Researcher: The target is a helix-turn-helix protein from Bacillota. Where does our 87-residue minibinder meet it?

Target sequence: MSVDYAAIGQRIKGRRREQKRTQEWLAEQLQVSVGYISQIERGVTKVNLDTLSEIGASLGCDLGELVTGVAASSPLYLDREVAQTLQKMNARQKSMLMEMADLILNY

Starting binder: MYELLVDGRLYYFSDPYEFYYARQAARVVARAERTRDRRLRRRLRRQARRYIALAQYFAEQARANYPPEELDMHEELYFNLQLALEQ

Backbone model:
């Protein structure tokens, strides 16, 4: 099972751009070349945990936010969306949801 | 092959039209940054946005001719130029 470095790279790029930071700025924080940052963000370089931790610190990101669900190809987006929705629901709403799911499964 | 140096980073272009407008955009952004007169600065910012739009248009027309790393590099150039215009 391999790590999805392209997904990690895209998350880094997204968080950096949301903060209005250039690749040059991030390279300076890490004392690395801009090319290295570019390679990490494109997923062509297998970023190690120490570097990833430094990136997270620079961007104010939890390391978990950068690596969650990258160990295998899966419809993780849908699973995460469902989990977030369930967290917003009370017990009655969850019960109703499960009843609807049963109906769908038997349709 | 065309080369453009912006803020110490070297960018490569395969398309002459994208290169022309990217170079014009970078020049006008730099001039806007040095311009204190508010009216002139505003005009320069509008011109820079037009050059960025034209550069991006030609980049899209030539997309099939670019390696993925060059496409990514150009996207970062335009992102950086847009950030400079927000200041």
């Amino acid at each position: 099972m391999s790590v999805d470095y392209a997904a990690i790279g895209q998350r880094i790029k997204g968080r950096r751009r949301e903060q209005k930071r250039t690749q040059e700025w991030l390279a300076e924080q890490l004392q690395v070349s801009v090319g290295y940052i570019s390679q990490i963000e494109r997923g062509v370089t297998k970023v190690n945990l120490d570097t990833l931790s430094e990136i997270g610190a620079s961007l104010g990101c939890d390391l978990g936010e950068l690596v969650t669900g990258v160990a295998a190809s899966s419809p993780l987006y849908l699973d995460r969306e469902v989990a977030q929705t369930l967290q917003k629901m009370n017990a009655r709403q969850k019960s109703m949801l499960m009843e609807m799911a049963d109906l769908i499964l038997n349709y | 092959m065309y080369e453009l140096l912006v803020d110490g980073r070297l960018y490569y272009f395969s398309d002459p039209y994208e290169f022309y407008y990217a170079r014009q955009a970078a020049r006008v952004v730099a001039r806007a940054e040095r311009t204190r007169d508010r009216r002139l600065r505003r005009r320069l910012r509008r011109q820079a946005r037009r050059y960025i739009a034209l550069a991006q248009y030609f980049a899209e027309q030539a997309r099939a001719n670019y390696p993925p790393e060059e496409l990514d590099m150009h996207e970062e150039l335009y992102f950086n130029l847009q950030l400079a215009l927000e200041q």

Modeller: At a largely basic site: target Lys13, Arg16, Arg17, Gln23, Glu24, Val34, Glu41 and Arg42 in helices, and Lys20, Arg21 and Thr22 in a loop. The binder engages it through helix 3 and strand 2. All structures and outcomes here are predictions, with no measurements behind them. Each trial mutates the best binder so far, the incumbent, and is compared with it.

Researcher: Does Leu77Phe make the binder stick better?

Modeller: Yes, predicted binding improves, and this becomes the incumbent. Neither side chain at this helix 3 position keeps steady contact with the target, so the contacts don't explain the gain.

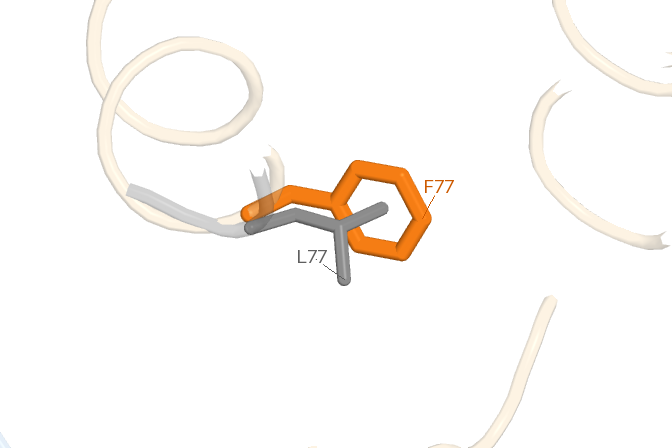
Leu77Phe is shown with the old side chain gray and the new orange; target residues, blue in other close-ups, are too distant to appear. Dashes in these pictures mark polar contacts in a single prediction; the text follows the consensus of the predictions, so the two can differ.

Researcher: What happens if we go with Glu75His?

Modeller: Predicted binding gets much weaker, so the incumbent stays. Binder Glu75, in helix 3, forms a salt bridge with target Lys13, whereas the variant cannot be placed reliably. Histidine, being mostly neutral, probably cannot replace that charge pairing.

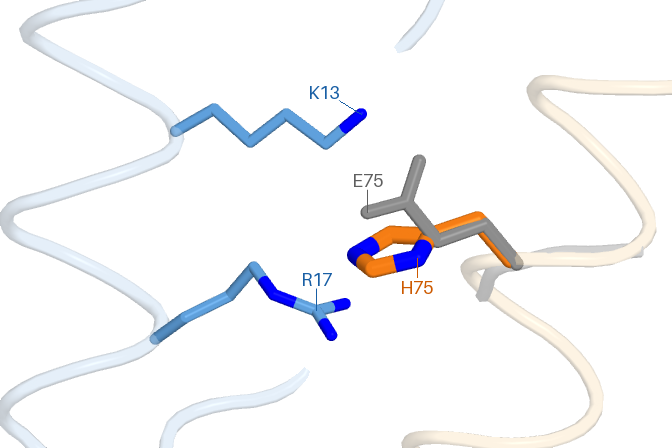
Glu75His is laid onto the earlier pose, beside target Lys13 and Arg17.

Researcher: Would Arg9Asn with Leu83Tyr tighten or loosen the grip?

Modeller: Loosen it greatly, in the prediction. Binder Arg9, on strand 2, hydrogen-bonds to target Gln23, pairs with Glu24 and rests against Val34. Binder Leu83, in helix 3, lies against target Lys20. The variant has no dependable pose. Asparagine lacks arginine's reach and charge, but either mutation could be responsible.

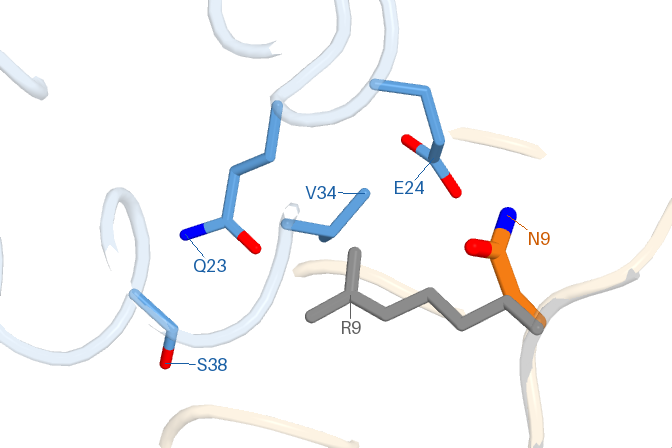
Arg9Asn is laid onto the earlier pose, with target Gln23, Glu24, Val34 and Ser38.

Researcher: Is Glu69Leu with Met73Leu likely to strengthen binding?

Modeller: Yes, it is predicted to, and both helix 3 mutations carry forward. Binder residue 69 sits against target Arg42 before and after, while residue 73 has no lasting contact either way. Leucine may suit the hydrocarbon stretch of that arginine, though the two effects aren't separated.

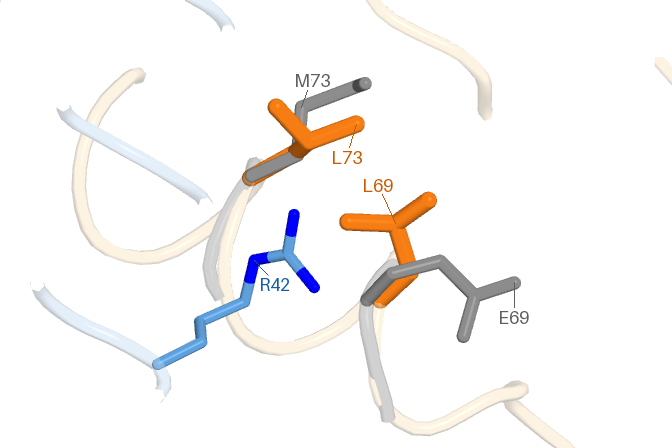
Glu69Leu and Met73Leu appear with target Arg42.

Researcher: How would you describe the impact of Glu75Gly with Phe79Tyr?

Modeller: Strongly negative, as modelled. In the incumbent's helix 3, Glu75 pairs with target Lys13 and Phe79 leans on target Arg17; the variant's placement is uncertain. Glycine removes the charge and may destabilize the helix, while tyrosine adds a hydroxyl to accommodate. Either could hurt.

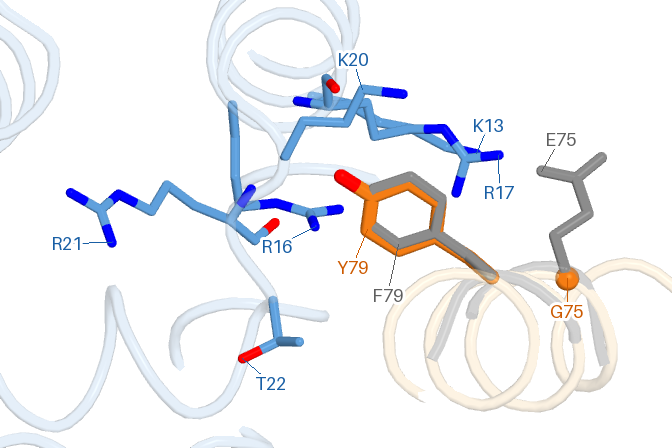
Glu75Gly and Phe79Tyr are overlaid on the earlier pose, near target Lys13, Arg16, Arg17 and Lys20.

Researcher: Does binding get worse or better with Arg9Val and Tyr11Phe?

Modeller: Much worse, by prediction. Binder Val9 touches target Glu24, but arginine's salt bridge, hydrogen bond and contact with target Val34 are gone. Also on strand 2, Phe11 loses tyrosine's faint contact with that glutamate, and binder Asn80 loses its hydrogen bond to it. This suggests a polar network coming apart, without isolating either mutation.

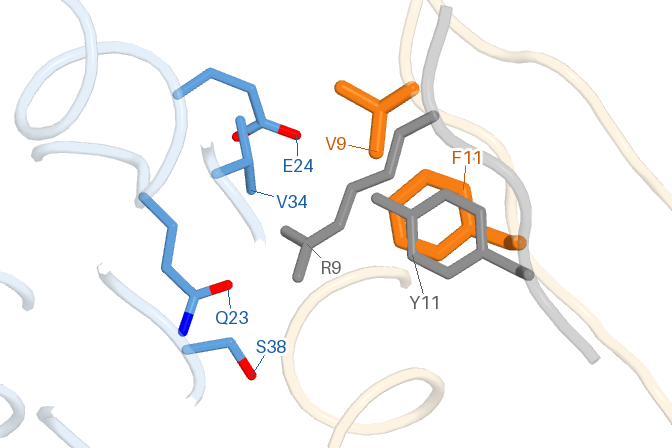
Arg9Val and Tyr11Phe appear with target Gln23, Glu24, Val34 and Ser38.

Researcher: Does Arg9Gln with Asp72Thr make it stick better?

Modeller: No, computed binding is far worse, and no trustworthy pose emerges. Glutamine cannot reproduce binder Arg9's salt bridge to target Glu24. In helix 3, Asp72 rests against target Arg42, so threonine removes a negative charge beside a positive one. Both losses may matter.

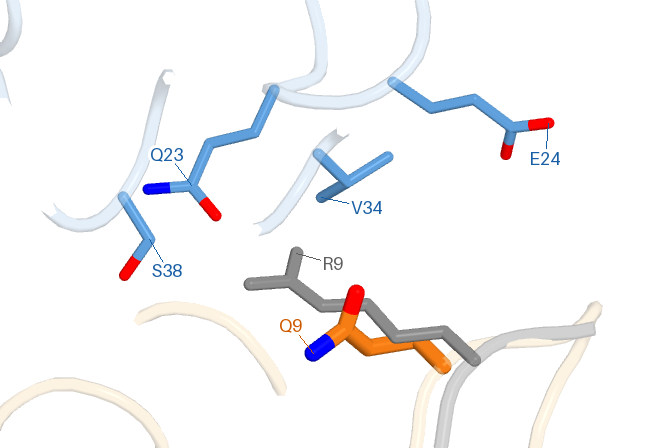
Arg9Gln appears with target Gln23, Glu24, Val34 and Ser38.

Researcher: What happens with Phe58Tyr and Leu69Tyr?

Modeller: Predicted binding improves, giving a new incumbent. Binder residue 58, in helix 2, makes no steady target contact in either form. Tyr69 keeps leucine's contact with target Arg42. Aromatic rings often sit favorably against arginine, which may explain the gain, although Tyr58 could contribute indirectly.

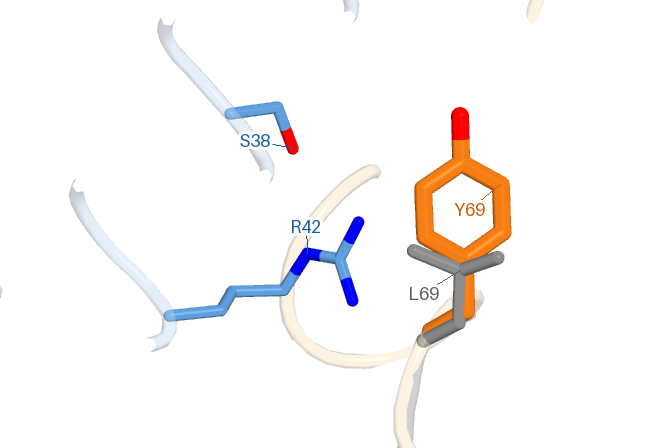
Leu69Tyr appears with target Ser38 and Arg42.

Researcher: Would Pro16Ala tighten or loosen the grip?

Modeller: Neither, according to the prediction, so the incumbent keeps its proline. Neither residue at this helix 1 position engages the target consistently, which fits the lack of effect.

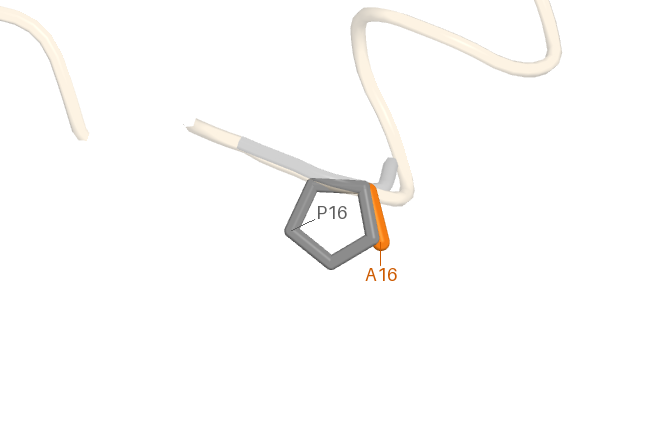
Pro16Ala is shown with no target residue near enough to draw.

Researcher: Is Arg9Asn with Leu83Gln likely to strengthen binding?

Modeller: No, it is expected to weaken it sharply. The pose changes: binder Asn9 hydrogen-bonds to target Arg16 and the Gln23 backbone and touches Thr22, without arginine's links to target Glu24 and Val34. Binder Gln83 loses leucine's contact with target Lys20. The new hydrogen bonds apparently fail to compensate.

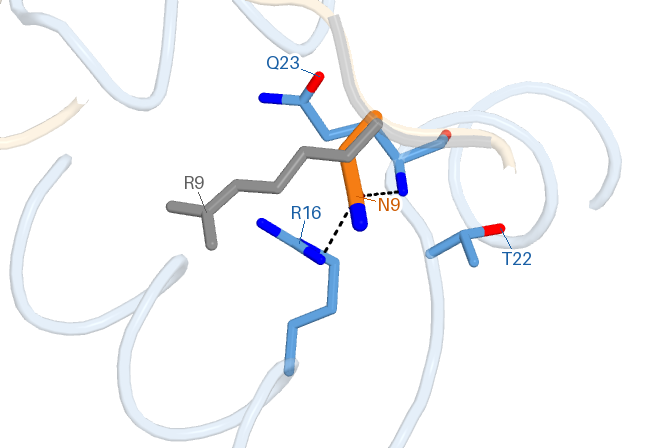
Arg9Asn is shown with the old binder laid onto the new pose, beside target Arg16, Thr22 and Gln23.

Researcher: What is the impact of Leu71Ile with Phe77Leu?

Modeller: Heavily negative, in the prediction. Neither helix 3 position holds a steady target contact before or after, yet binder Asn80 loses its hydrogen bond to target Glu24. Phe77Leu undoes an earlier gain, and beta-branched isoleucine may disturb the helix, but the contacts don't establish the cause.

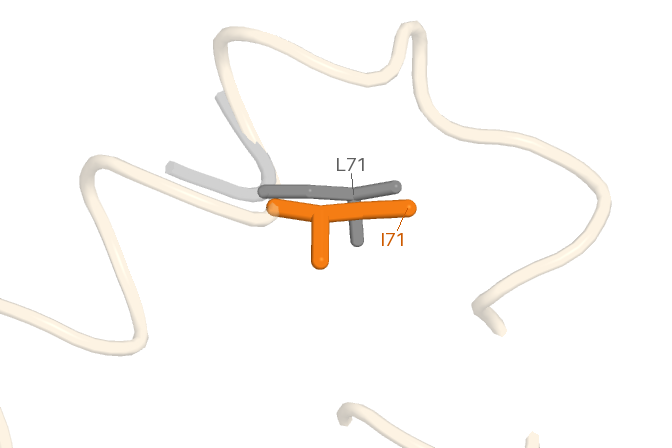
Leu71Ile is shown with no target residue within drawing range.

Researcher: Is binding worse or better with Asn80Arg and Leu83Phe?

Modeller: Far worse, as computed, with no reliable placement. Binder Asn80, in helix 3, touches target Thr22 and hydrogen-bonds to Glu24, while binder Leu83 meets target Lys20. Both replacements are bulkier and may crowd the target's loop; arginine also brings positive charge toward a basic patch.

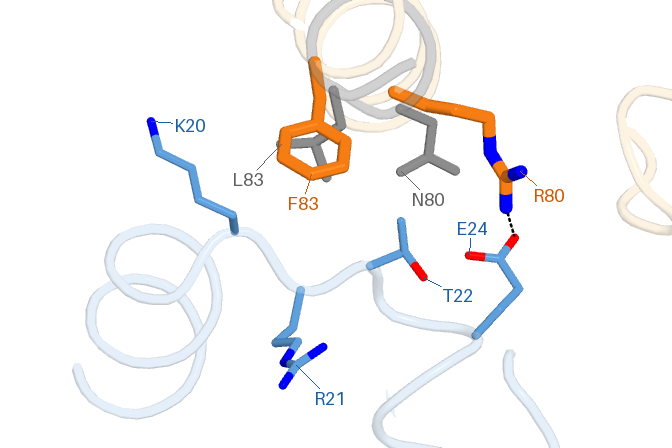
Asn80Arg and Leu83Phe appear with target Lys20, Arg21, Thr22 and Glu24.

Researcher: Does Arg49Glu with Glu60Arg make it stick better?

Modeller: No, predicted binding stays roughly where it is, and neither is kept. Both helix 2 positions lack steady target contacts before and after, and the two reversals leave the net charge unchanged.

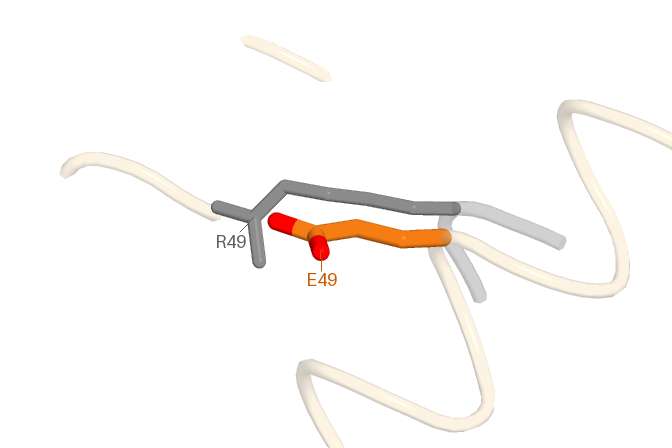
Arg49Glu is shown with no target residue close enough to include.

Researcher: What happens if we choose Glu75Tyr and Phe79Trp?

Modeller: Modelled binding gets much weaker, and the pose becomes uncertain. Tyrosine cannot supply binder Glu75's salt bridge to target Lys13, and tryptophan may be too large where binder Phe79 fits against target Arg17 and Lys20. The lost charge is a plausible cause, since Glu75His alone also fares badly.

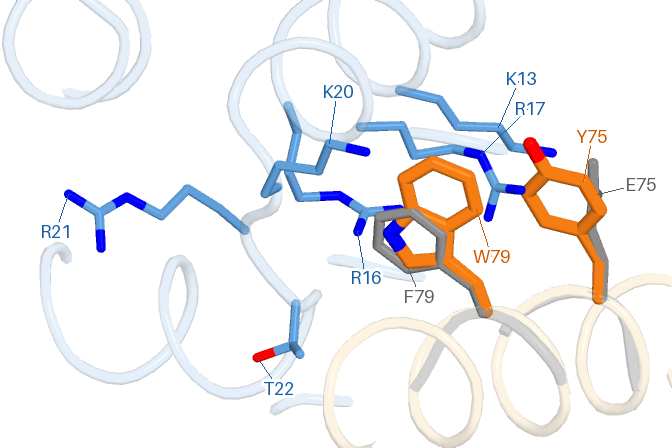
Glu75Tyr and Phe79Trp are overlaid on the earlier pose, near target Lys13, Arg16, Arg17 and Lys20.

Researcher: Would Tyr11Trp with Val29Ala tighten or loosen the grip?

Modeller: Tighten it, by prediction, and both join the incumbent. Binder Trp11, like tyrosine, only grazes target Glu24, and residue 29 in helix 1 has no regular contact either way. Binder Arg9 now packs against that glutamate as well as pairing with it. The larger ring may help position the arginine, though neither mutation is tested alone.

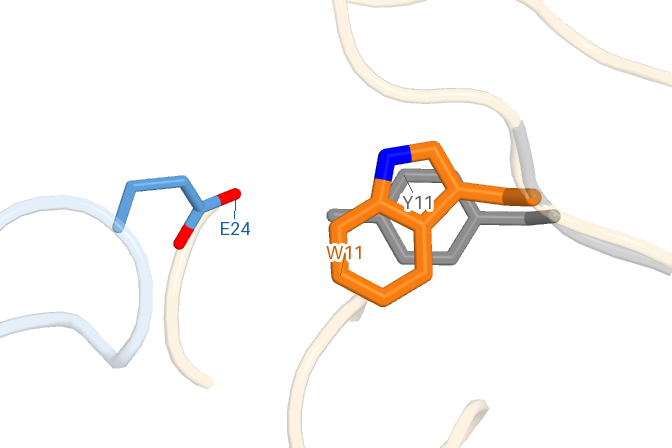
Tyr11Trp appears with target Glu24.

Researcher: Is Arg9Lys with Glu86Pro likely to strengthen binding?

Modeller: No, predicted binding falls steeply. Binder Lys9 keeps the salt bridge to target Glu24 but loses the contacts with Gln23 and Val34. Proline, a poor fit for helices, removes the salt bridge from Glu86 in helix 3 to target Lys20. Binder Asn80's hydrogen bond to target Glu24 also disappears. Charge alone may be insufficient at position 9, but the proline clouds that inference.

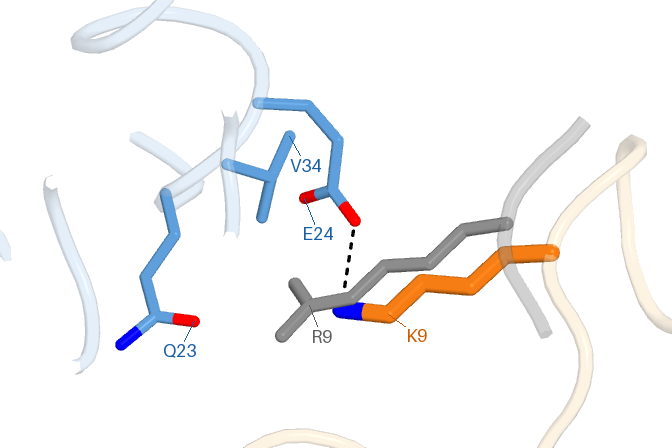
Arg9Lys appears with target Gln23, Glu24 and Val34.

Researcher: Which design comes out best overall?

Modeller: The one carrying Tyr11Trp, Val29Ala, Phe58Tyr, Glu69Tyr, Met73Leu and Leu77Phe. Its predicted binding is far better than the starting design's, and its interface is modelled with confidence.

Final binder: MYELLVDGRLWYFSDPYEFYYARQAARVAARAERTRDRRLRRRLRRQARRYIALAQYYAEQARANYPPYELDLHEEFYFNLQLALEQ

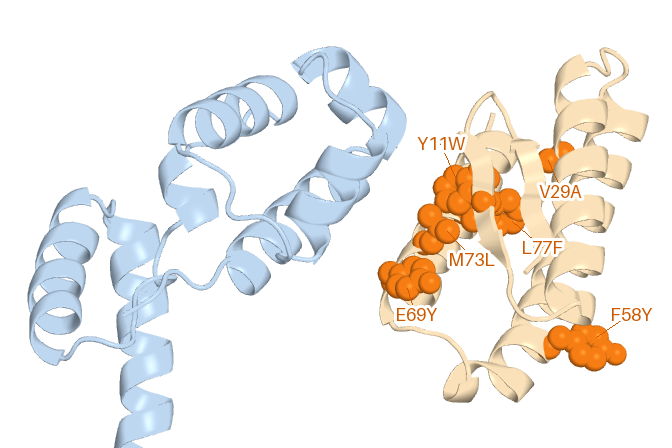
The final complex shows the target pale blue and the binder pale orange, with side chains that differ from the start as orange spheres.

Researcher: So what does this target want from a binder?

Modeller: The predictions favor an acidic helix facing its basic residues: binder Glu75 paired with target Lys13, Glu76 with target Arg16 and Arg17, and Glu86 with target Lys20, although Glu76 is never varied. Packing comes from binder Tyr69 and Asp72 against target Arg42, aromatic Phe79 against target Arg17 and Lys20, and aliphatic Leu83 against that same lysine. Around target Glu24, they favor the binder's long, positive Arg9 and small, polar Asn80, with Trp11 nearby.

They disfavor every variant that replaces binder Arg9 or Glu75, or enlarges residues 79, 80 or 83, though of these only Glu75 is changed alone. They also favor keeping binder Phe77, which shows that a residue can matter without steadily touching the target.